User: How can a nanobody grip an exposed strand that offers backbone hydrogen bonds and small hydrophobic side chains, but is ringed by both positive and negative charges? The target is the archaeal protein TVG0252968.

Target: MKIILSVDSEEKIPMSITAATHLSEMPETELVEVVYLNGGIAAVTEKNRIGPILKNKKVQVVACGTSMEARNIQKDELAPGVVYVPASLKEIIKRKQEGYMYLVL

Starting nanobody: EVQLVESGGGLVQPGGSLRLSCAASGRTLEDFLSAWYRQAPGKGRELVAGITTNGYTNYADSVKGRFTISRDNAKNTLYLQMNSLRPEDTAVYYCVATKYYTSLFDGEIDDDYAYWGQGTLVTVSS

In silico complex, binder last:
Amino acid sequence: MKIILSVDSEEKIPMSITAATHLSEMPETELVEVVYLNGGIAAVTEKNRIGPILKNKKVQVVACGTSMEARNIQKDELAPGVVYVPASLKEIIKRKQEGYMYLVL
Amino acid sequence: EVQLVESGGGLVQPGGSLRLSCAASGRTLEDFLSAWYRQAPGKGRELVAGITTNGYTNYADSVKGRFTISRDNAKNTLYLQMNSLRPEDTAVYYCVATKYYTSLFDGEIDDDYAYWGQGTLVTVSS
């Protein structure tokens, strides 16, 4: 099972760390993609805050490019291991078409 | 800045095997999406295989089951193990590192944020 988790506000960032960790521990979970967007984009430059899921081999942290642009976050400011997509909505649609389970906090 | 140097290309008979290496310097590959691309004579550049920062892999359909991408973080080196080689695998193989996530799944490259090697030639001929 592959999961894409959408995190769209700063207040949800701590919950996203816990949720991604717990989902990754389920035996049936192959991959947890965590997409940060809108207010949640604050997480993608905060190495210490998201460190636990950056080190989790079942978790891929993804930054929304349009949210980065709106907040003046440059691609070279991303924490190590964070990657980006141009737009989170297109990413979510694509992963749903690939059979990912979509979860929203 | 990342500098990439490919090696391991050569002439091989159909059904043979080769292992390509891509040595990186400047920065660690584990912080990037890494991929092998190839360009056959008269054709455009195409994705062969990619690996995410966390180790998730993706393969072109034409090589799935025959090729294996891997990364050795201690040696800062990306590998492509190529088995059961066919004449249609003849191409120049390029190593690339990027933070642009769609490049691994959709074959799209943002060259402004990608680092390319010089390429290594693989020729599969009887």
């Amino acid at each position: 099972m592959k999961i894409i988790l959408s995190v769209d506000s700063e207040e949800k960032i701590p919950m996203s760390i816990t949720a991604a960790t717990h989902l990754s521990e389920m035996p049936e979970t192959e991959l947890v993609e965590v997409v940060y967007l809108n207010g949640g984009i604050a997480a993608v430059t905060e190495k210490n805050r998201i460190g636990p899921i950056l080190k989790n081999k079942k978790v891929q942290v993804v930054a929304c490019g349009t949210s980065m642009e709106a907040r003046n976050i440059q691609k070279d400011e991303l924490a190590p291991g964070v990657v980006y997509v141009p737009a989170s909505l297109k990413e979510i649609i694509k992963r749903k078409q690939e059979g990912y389970m979509y979860l929203v906090l | 800045e990342v500098q990439l140097v490919e090696s391991g290309g050569g002439l091989v008979q159909p059904g043979g095997s080769l292992r390509l290496s891509c040595a990186a310097s400047g920065r660690t590959l584990e912080d990037f999406l890494s991929a092998w691309y190839r360009q056959a004579p008269g054709k455009g550049r195409e994705l062969v295989a990619g690996i995410t920062t966390n180790g998730y892999t993706n393969y072109a359909d034409s090589v799935k089951g025959r090729f294996t991408i891997s990364r050795d973080n201690a040696k800062n080196t990306l590998y492509l193990q190529m088995n059961s080689l066919r004449p249609e695998d003849t191409a120049v193989y390029y190593c690339v590192a990027t933070k642009y996530y769609t490049s691994l799944f959709d074959g799209e490259i943002d060259d402004d944020y990608a680092y390319w090697g010089q390429g290594t030639l693989v020729t599969v001929s009887s």

Model: It has to match backbone, shape and charge together. The starting binder's CDR3 pairs with the backbone of target Tyr84, while CDR1 and CDR2 touch the surface alongside. All structures and outcomes here are computed, and none is measured. Numbering runs sequentially along each chain, without an antibody scheme.

User: The first trial swaps in T53Y and D106Y. What happens?

Model: Binder Thr53 hydrogen-bonds to the backbone of target Gly81, and Asp106 forms a salt bridge with target Lys94. The variant is predicted to bind worse. It cannot be placed reliably, so crowding or lost charge pairing are only guesses.

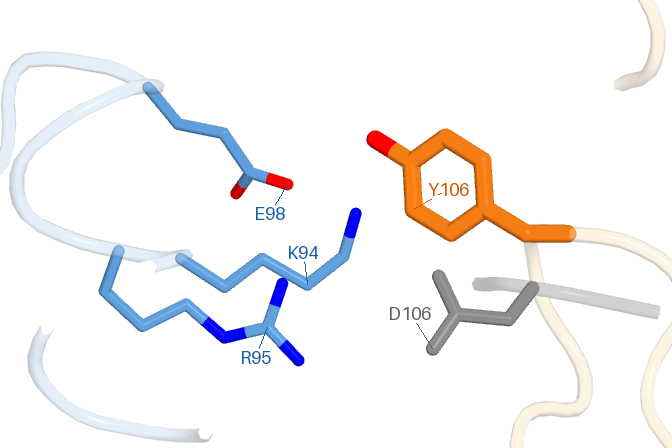
D106Y is overlaid on the earlier pose, with the old side chain gray, the new one orange, and target Lys94, Arg95 and Glu98 blue. The close-ups each come from a single predicted structure, whose polar contacts are dashed; the text counts only contacts that most of the models share.

User: What about T53Q, N54S and D106E?

Model: These alter the same two positions plus binder Asn54, which hydrogen-bonds to the backbone of target Val59. Together they are expected to reduce affinity, with no dependable structure to show why.

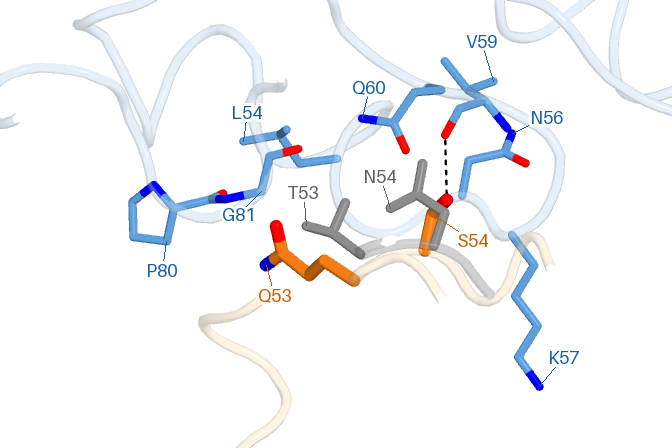
N54S and T53Q appear beside target Lys57, Val59, Gln60 and Gly81.

User: And K99R with T102L?

Model: Binder Lys99 lies against target Tyr84 and pairs with its backbone, while Thr102 grazes target Val85 and Pro86. Predicted binding is worse. The new contacts are uncertain, and neither swap can be singled out.

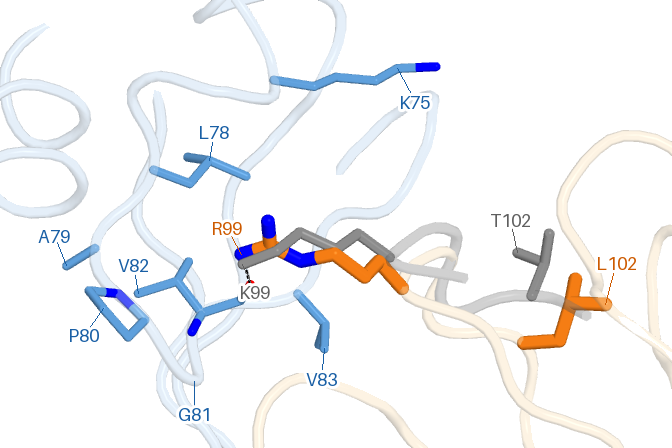
K99R and T102L are shown with target Lys75, Leu78 and Val83.

User: How do L33A and K99W fare?

Model: Binder Leu33 rests on target Val83, next to where Lys99 meets the strand. This pair is expected to reduce affinity. No clear pose emerges, though alanine may cover too little or tryptophan need too much room.

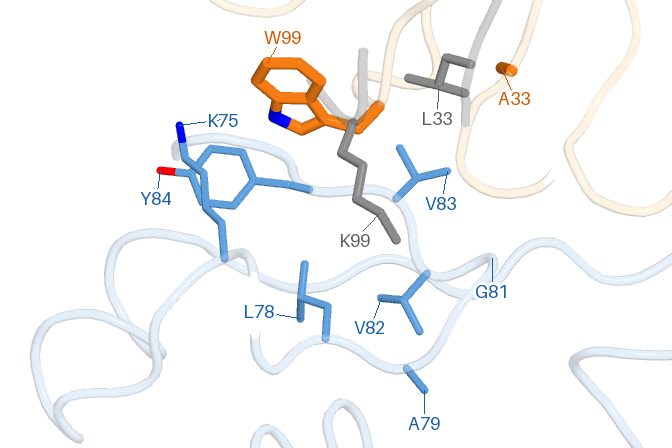
K99W and L33A are drawn near target Lys75, Val83 and Tyr84.

User: What does N54S do alone?

Model: It removes the amide that bonds to target Val59, and the variant is predicted to bind worse. Serine may reach the backbone less easily, but its placement is unresolved. The start remains the working design.

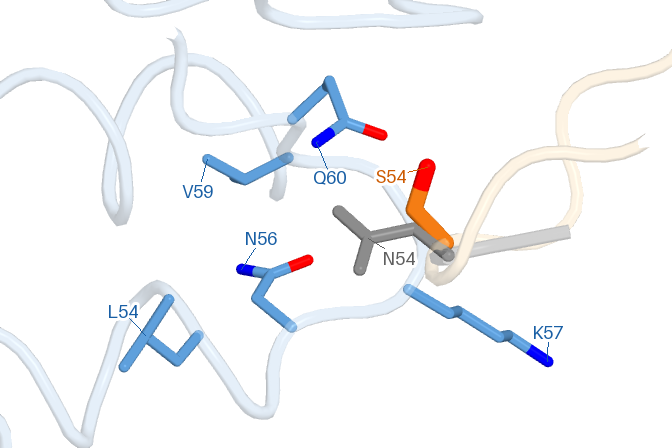
N54S is overlaid on the earlier pose near target Lys57 and Val59.

User: Suppose N54S comes with K99R and Y113D?

Model: Besides the contacts with target Val59 and Tyr84, this involves binder Tyr113, which leans on target Lys75. The combination is expected to enhance affinity and becomes the working design.

Ser54 hydrogen-bonds to the backbone of target Lys57 and Val59. Arg99 keeps the strand pairing and bonds to the backbone of target Lys75, Ala79 and Val82, while Asp113 forms a salt bridge with that lysine. Arginine's several donors plausibly suit a loop of exposed carbonyls. Yet N54S and K99R both appear in earlier losses, so context may matter, and no swap earns sole credit.

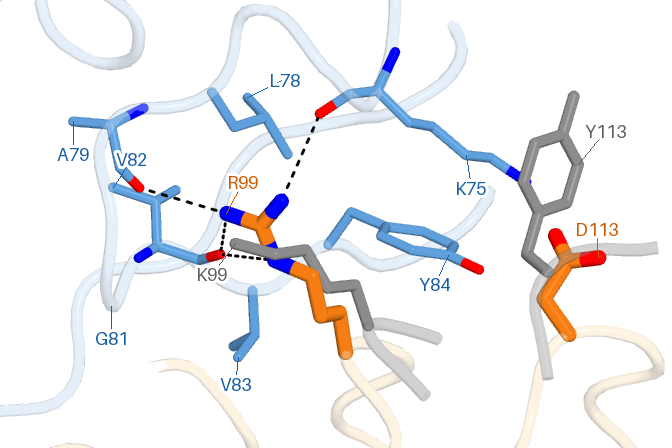
K99R and Y113D sit beside target Lys75, Ala79, Val82 and Tyr84.

User: What follows from L33F and S54T?

Model: Binder Leu33 covers target Val83, and Ser54 bonds to target Lys57 and Val59. Binding is predicted to be far worse. Both replacements add bulk, which could crowd the interface, but there is no trustworthy pose to check.

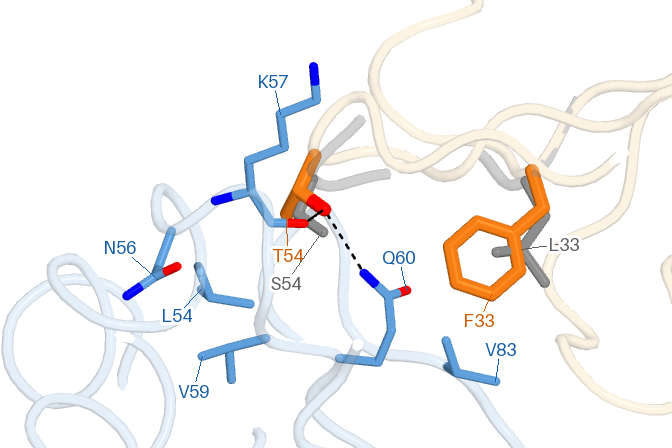
S54T and L33F are shown with target Lys57, Val59 and Val83.

User: And D31E with R99G?

Model: Binder Asp31 touches target Pro80, and Arg99 ties the adjoining backbone to target Tyr84. These swaps are expected to reduce affinity sharply. The geometry is unresolved, but glycine cannot supply arginine's side-chain bonds and may loosen CDR3.

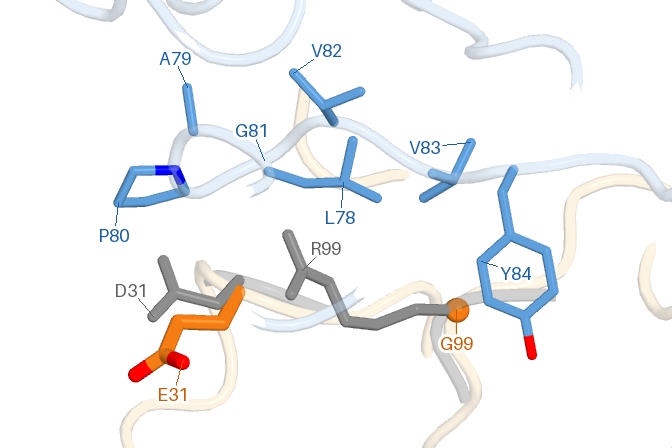
R99G and D31E are overlaid on the earlier pose near target Pro80, Val82 and Tyr84.

User: What about Y101L and L104I?

Model: Binder Tyr101 contacts target Glu33, Gln60, Val62, Val83 and Val85, whereas Leu104 has no lasting partner. The variant is predicted to bind better, and both swaps carry forward.

Leu101 keeps the valine contacts and the backbone bond to target Tyr84, suggesting that an aliphatic side chain suits this patch. CDR2 also adjusts: Thr53 trades its bond to target Gly81 for one to Gln60, Ser54 loses its bond to target Val59, and Tyr56 gains one to target Lys2.

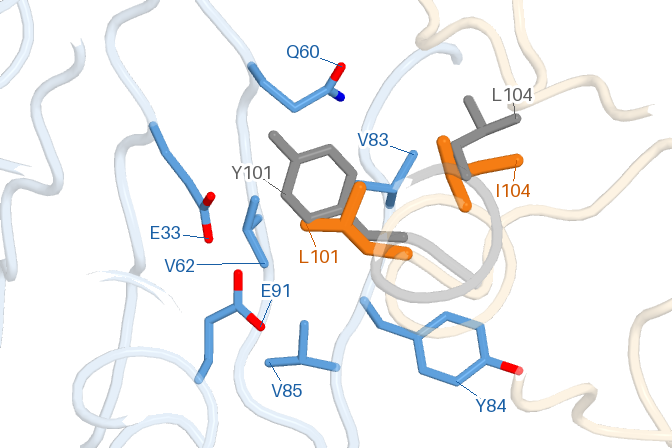
Y101L and L104I appear with target Val62, Val83 and Val85.

User: How does T102Q fare?

Model: Binder Thr102 only brushes target Pro86 and Lys94. The swap is expected to enhance affinity and joins the working design. Gln102 settles against the proline, probably thanks to its longer reach, and binder Asp106 no longer sits near the like charge of target Glu91.

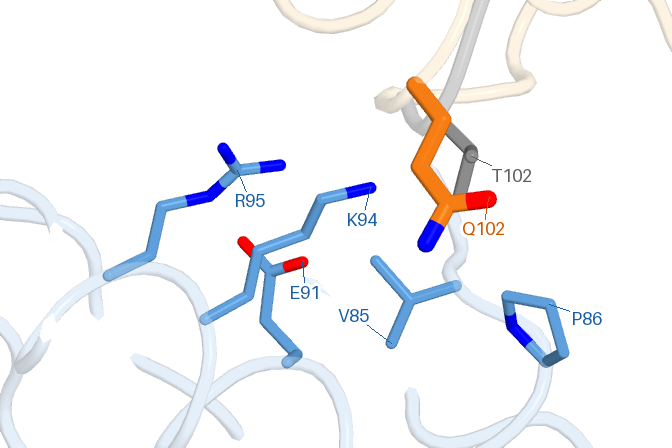
T102Q is drawn near target Pro86, Glu91 and Lys94.

User: What does D106Y do by itself?

Model: Binder Asp106 now pairs with target Lys94 and Arg95, although target Glu98 is close. With tyrosine, the design is predicted to bind worse. Tyr106 hydrogen-bonds to Arg95 and Glu98, but the salt bridges vanish, as does one from binder Glu108 to Lys94. Neutral bonds seem a poor substitute.

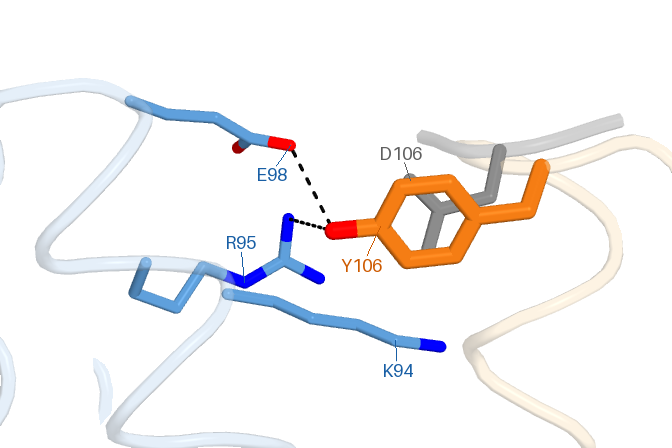
D106Y is shown beside target Lys94, Arg95 and Glu98.

User: And D106T?

Model: This removes the same bridging aspartate and is also expected to reduce affinity. Thr106 finds no stable partner, and binder Glu108 again loses its bridge. With large and small neutral residues both falling short, charge probably matters, and Asp106 stays.

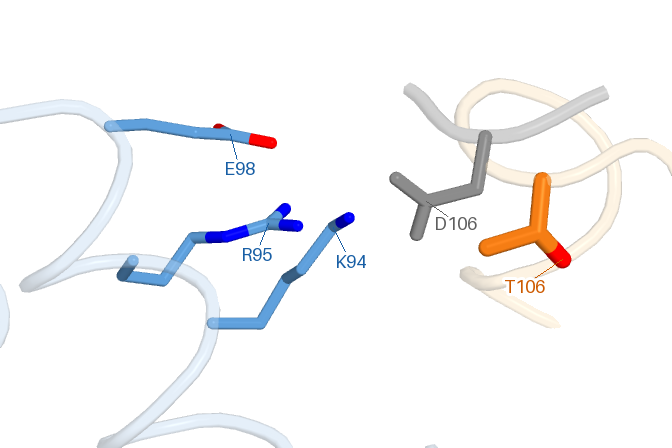
D106T is shown with target Lys94, Arg95 and Glu98.

User: What happens with L101I?

Model: Binder Leu101 covers target Val62, Val83 and Val85. The isoleucine variant is predicted to bind far worse. It keeps the backbone pairing but loses Val62, suggesting that branching nearer the backbone leaves part of the patch out of reach. Tyrosine and leucine both reach it.

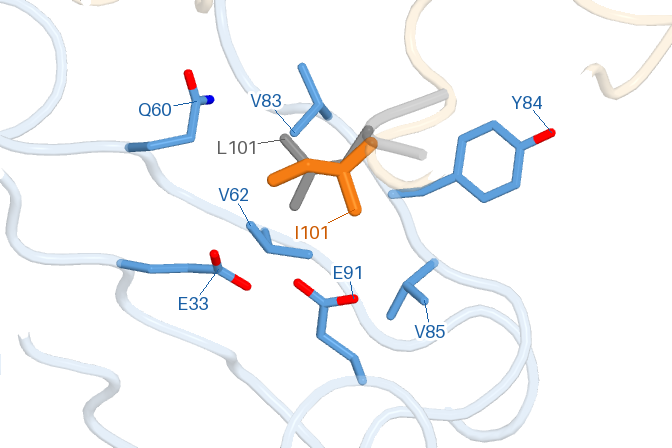
L101I appears against target Val62, Val83 and Val85.

User: How about T52L and S54N?

Model: Binder Thr52 scarcely reaches target Gln60, and Ser54 bonds to the backbone of target Lys57. Better binding is predicted, so this becomes the working design. Leu52 contacts target Leu31 and Gln60, while the restored Asn54 bonds to the backbone of target Val59. Added hydrophobic cover and the amide's reach may both contribute.

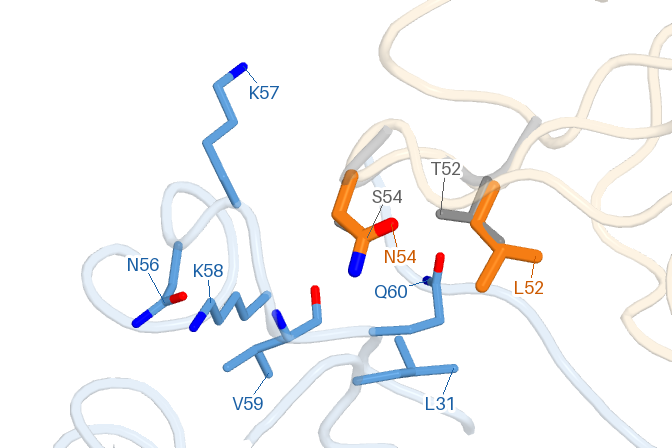
S54N and T52L are drawn with target Leu31, Lys57, Val59 and Gln60.

User: What comes of L33N and R99S?

Model: Binder Leu33 and Arg99 both touch target Val83, and the arginine bonds to the backbone of target Lys75. A large drop in affinity is expected. Asn33 makes only glancing contact, and Ser99 retains just target Tyr84. Backbone pairing apparently cannot make up for the missing side-chain contacts.

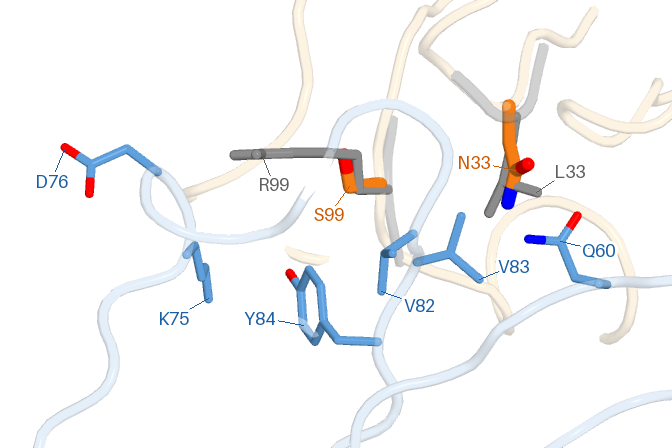
R99S and L33N appear near target Lys75, Val83 and Tyr84.

User: And F105I?

Model: Binder Phe105 lies against target Arg95. The swap is expected to reduce affinity greatly. Ile105 still touches that arginine, so the contacts do not explain the drop. A lost attraction between the aromatic ring and the positive charge is one possibility.

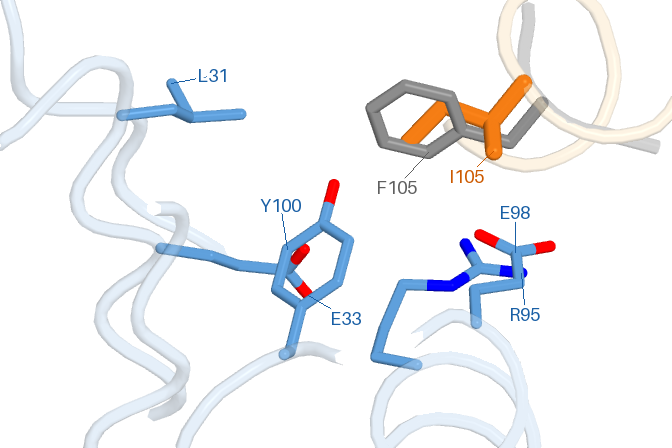
F105I is shown among target Leu31, Arg95 and Tyr100.

User: What about D31M, L33V and R99N?

Model: Binder Asp31 meets target Pro80, Leu33 meets target Val83, and Arg99 spans target Lys75, Val83 and Tyr84. The variant is predicted to bind much worse. Met31 keeps the proline contact, but Val33 hardly reaches its partner and Asn99 holds only Tyr84. Shortening those two side chains is a plausible cause.

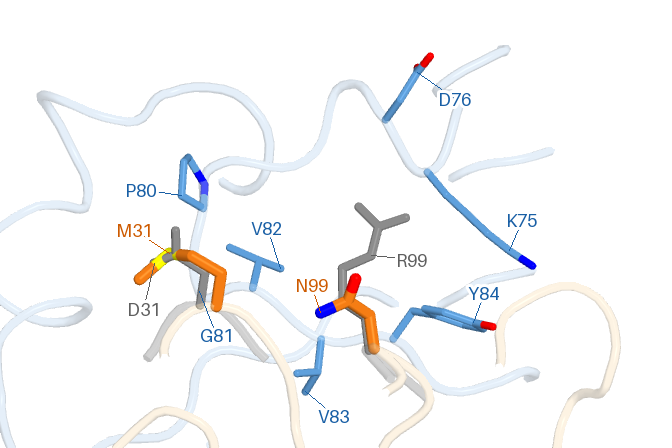
R99N and D31M are drawn beside target Lys75, Pro80 and Tyr84.

User: Which design is best overall, and what does this target want?

Model: The working design with T52L, K99R, Y101L, T102Q, L104I and Y113D is predicted to bind far better than the start, with a confidently modelled interface.

Final nanobody: EVQLVESGGGLVQPGGSLRLSCAASGRTLEDFLSAWYRQAPGKGRELVAGILTNGYTNYADSVKGRFTISRDNAKNTLYLQMNSLRPEDTAVYYCVATRYLQSIFDGEIDDDDAYWGQGTLVTVSS

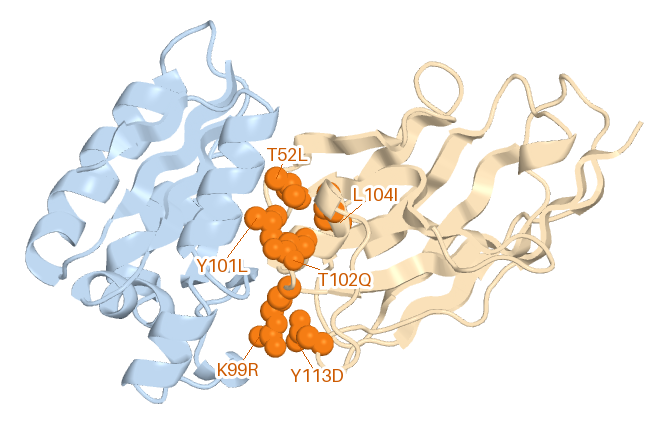
The whole complex shows the target in pale blue and the binder in pale orange, with side chains changed from the start as orange spheres.

The predictions favor a CDR3 that pairs with the backbone of target Tyr84 through binder positions 99 and 101. Arginine at 99 also reaches the backbone of target Lys75, leucine at 101 covers the valine patch, and glutamine at 102 meets target Pro86. Against the helix carrying target Lys94 and Arg95, they favor an aromatic ring at binder position 105 and a negative charge at 106, supported by Glu108. In the other loops, the favored design has leucines at 33 and 52 covering target Val83 and Leu31, with Thr53 and Asn54 supplying hydrogen bonds.

The swaps to avoid, by these predictions, are isoleucine at 101 or 105 and neutral residues at 106. Shortening Arg99 or replacing Leu33 also looks costly, though that evidence comes only from combined swaps.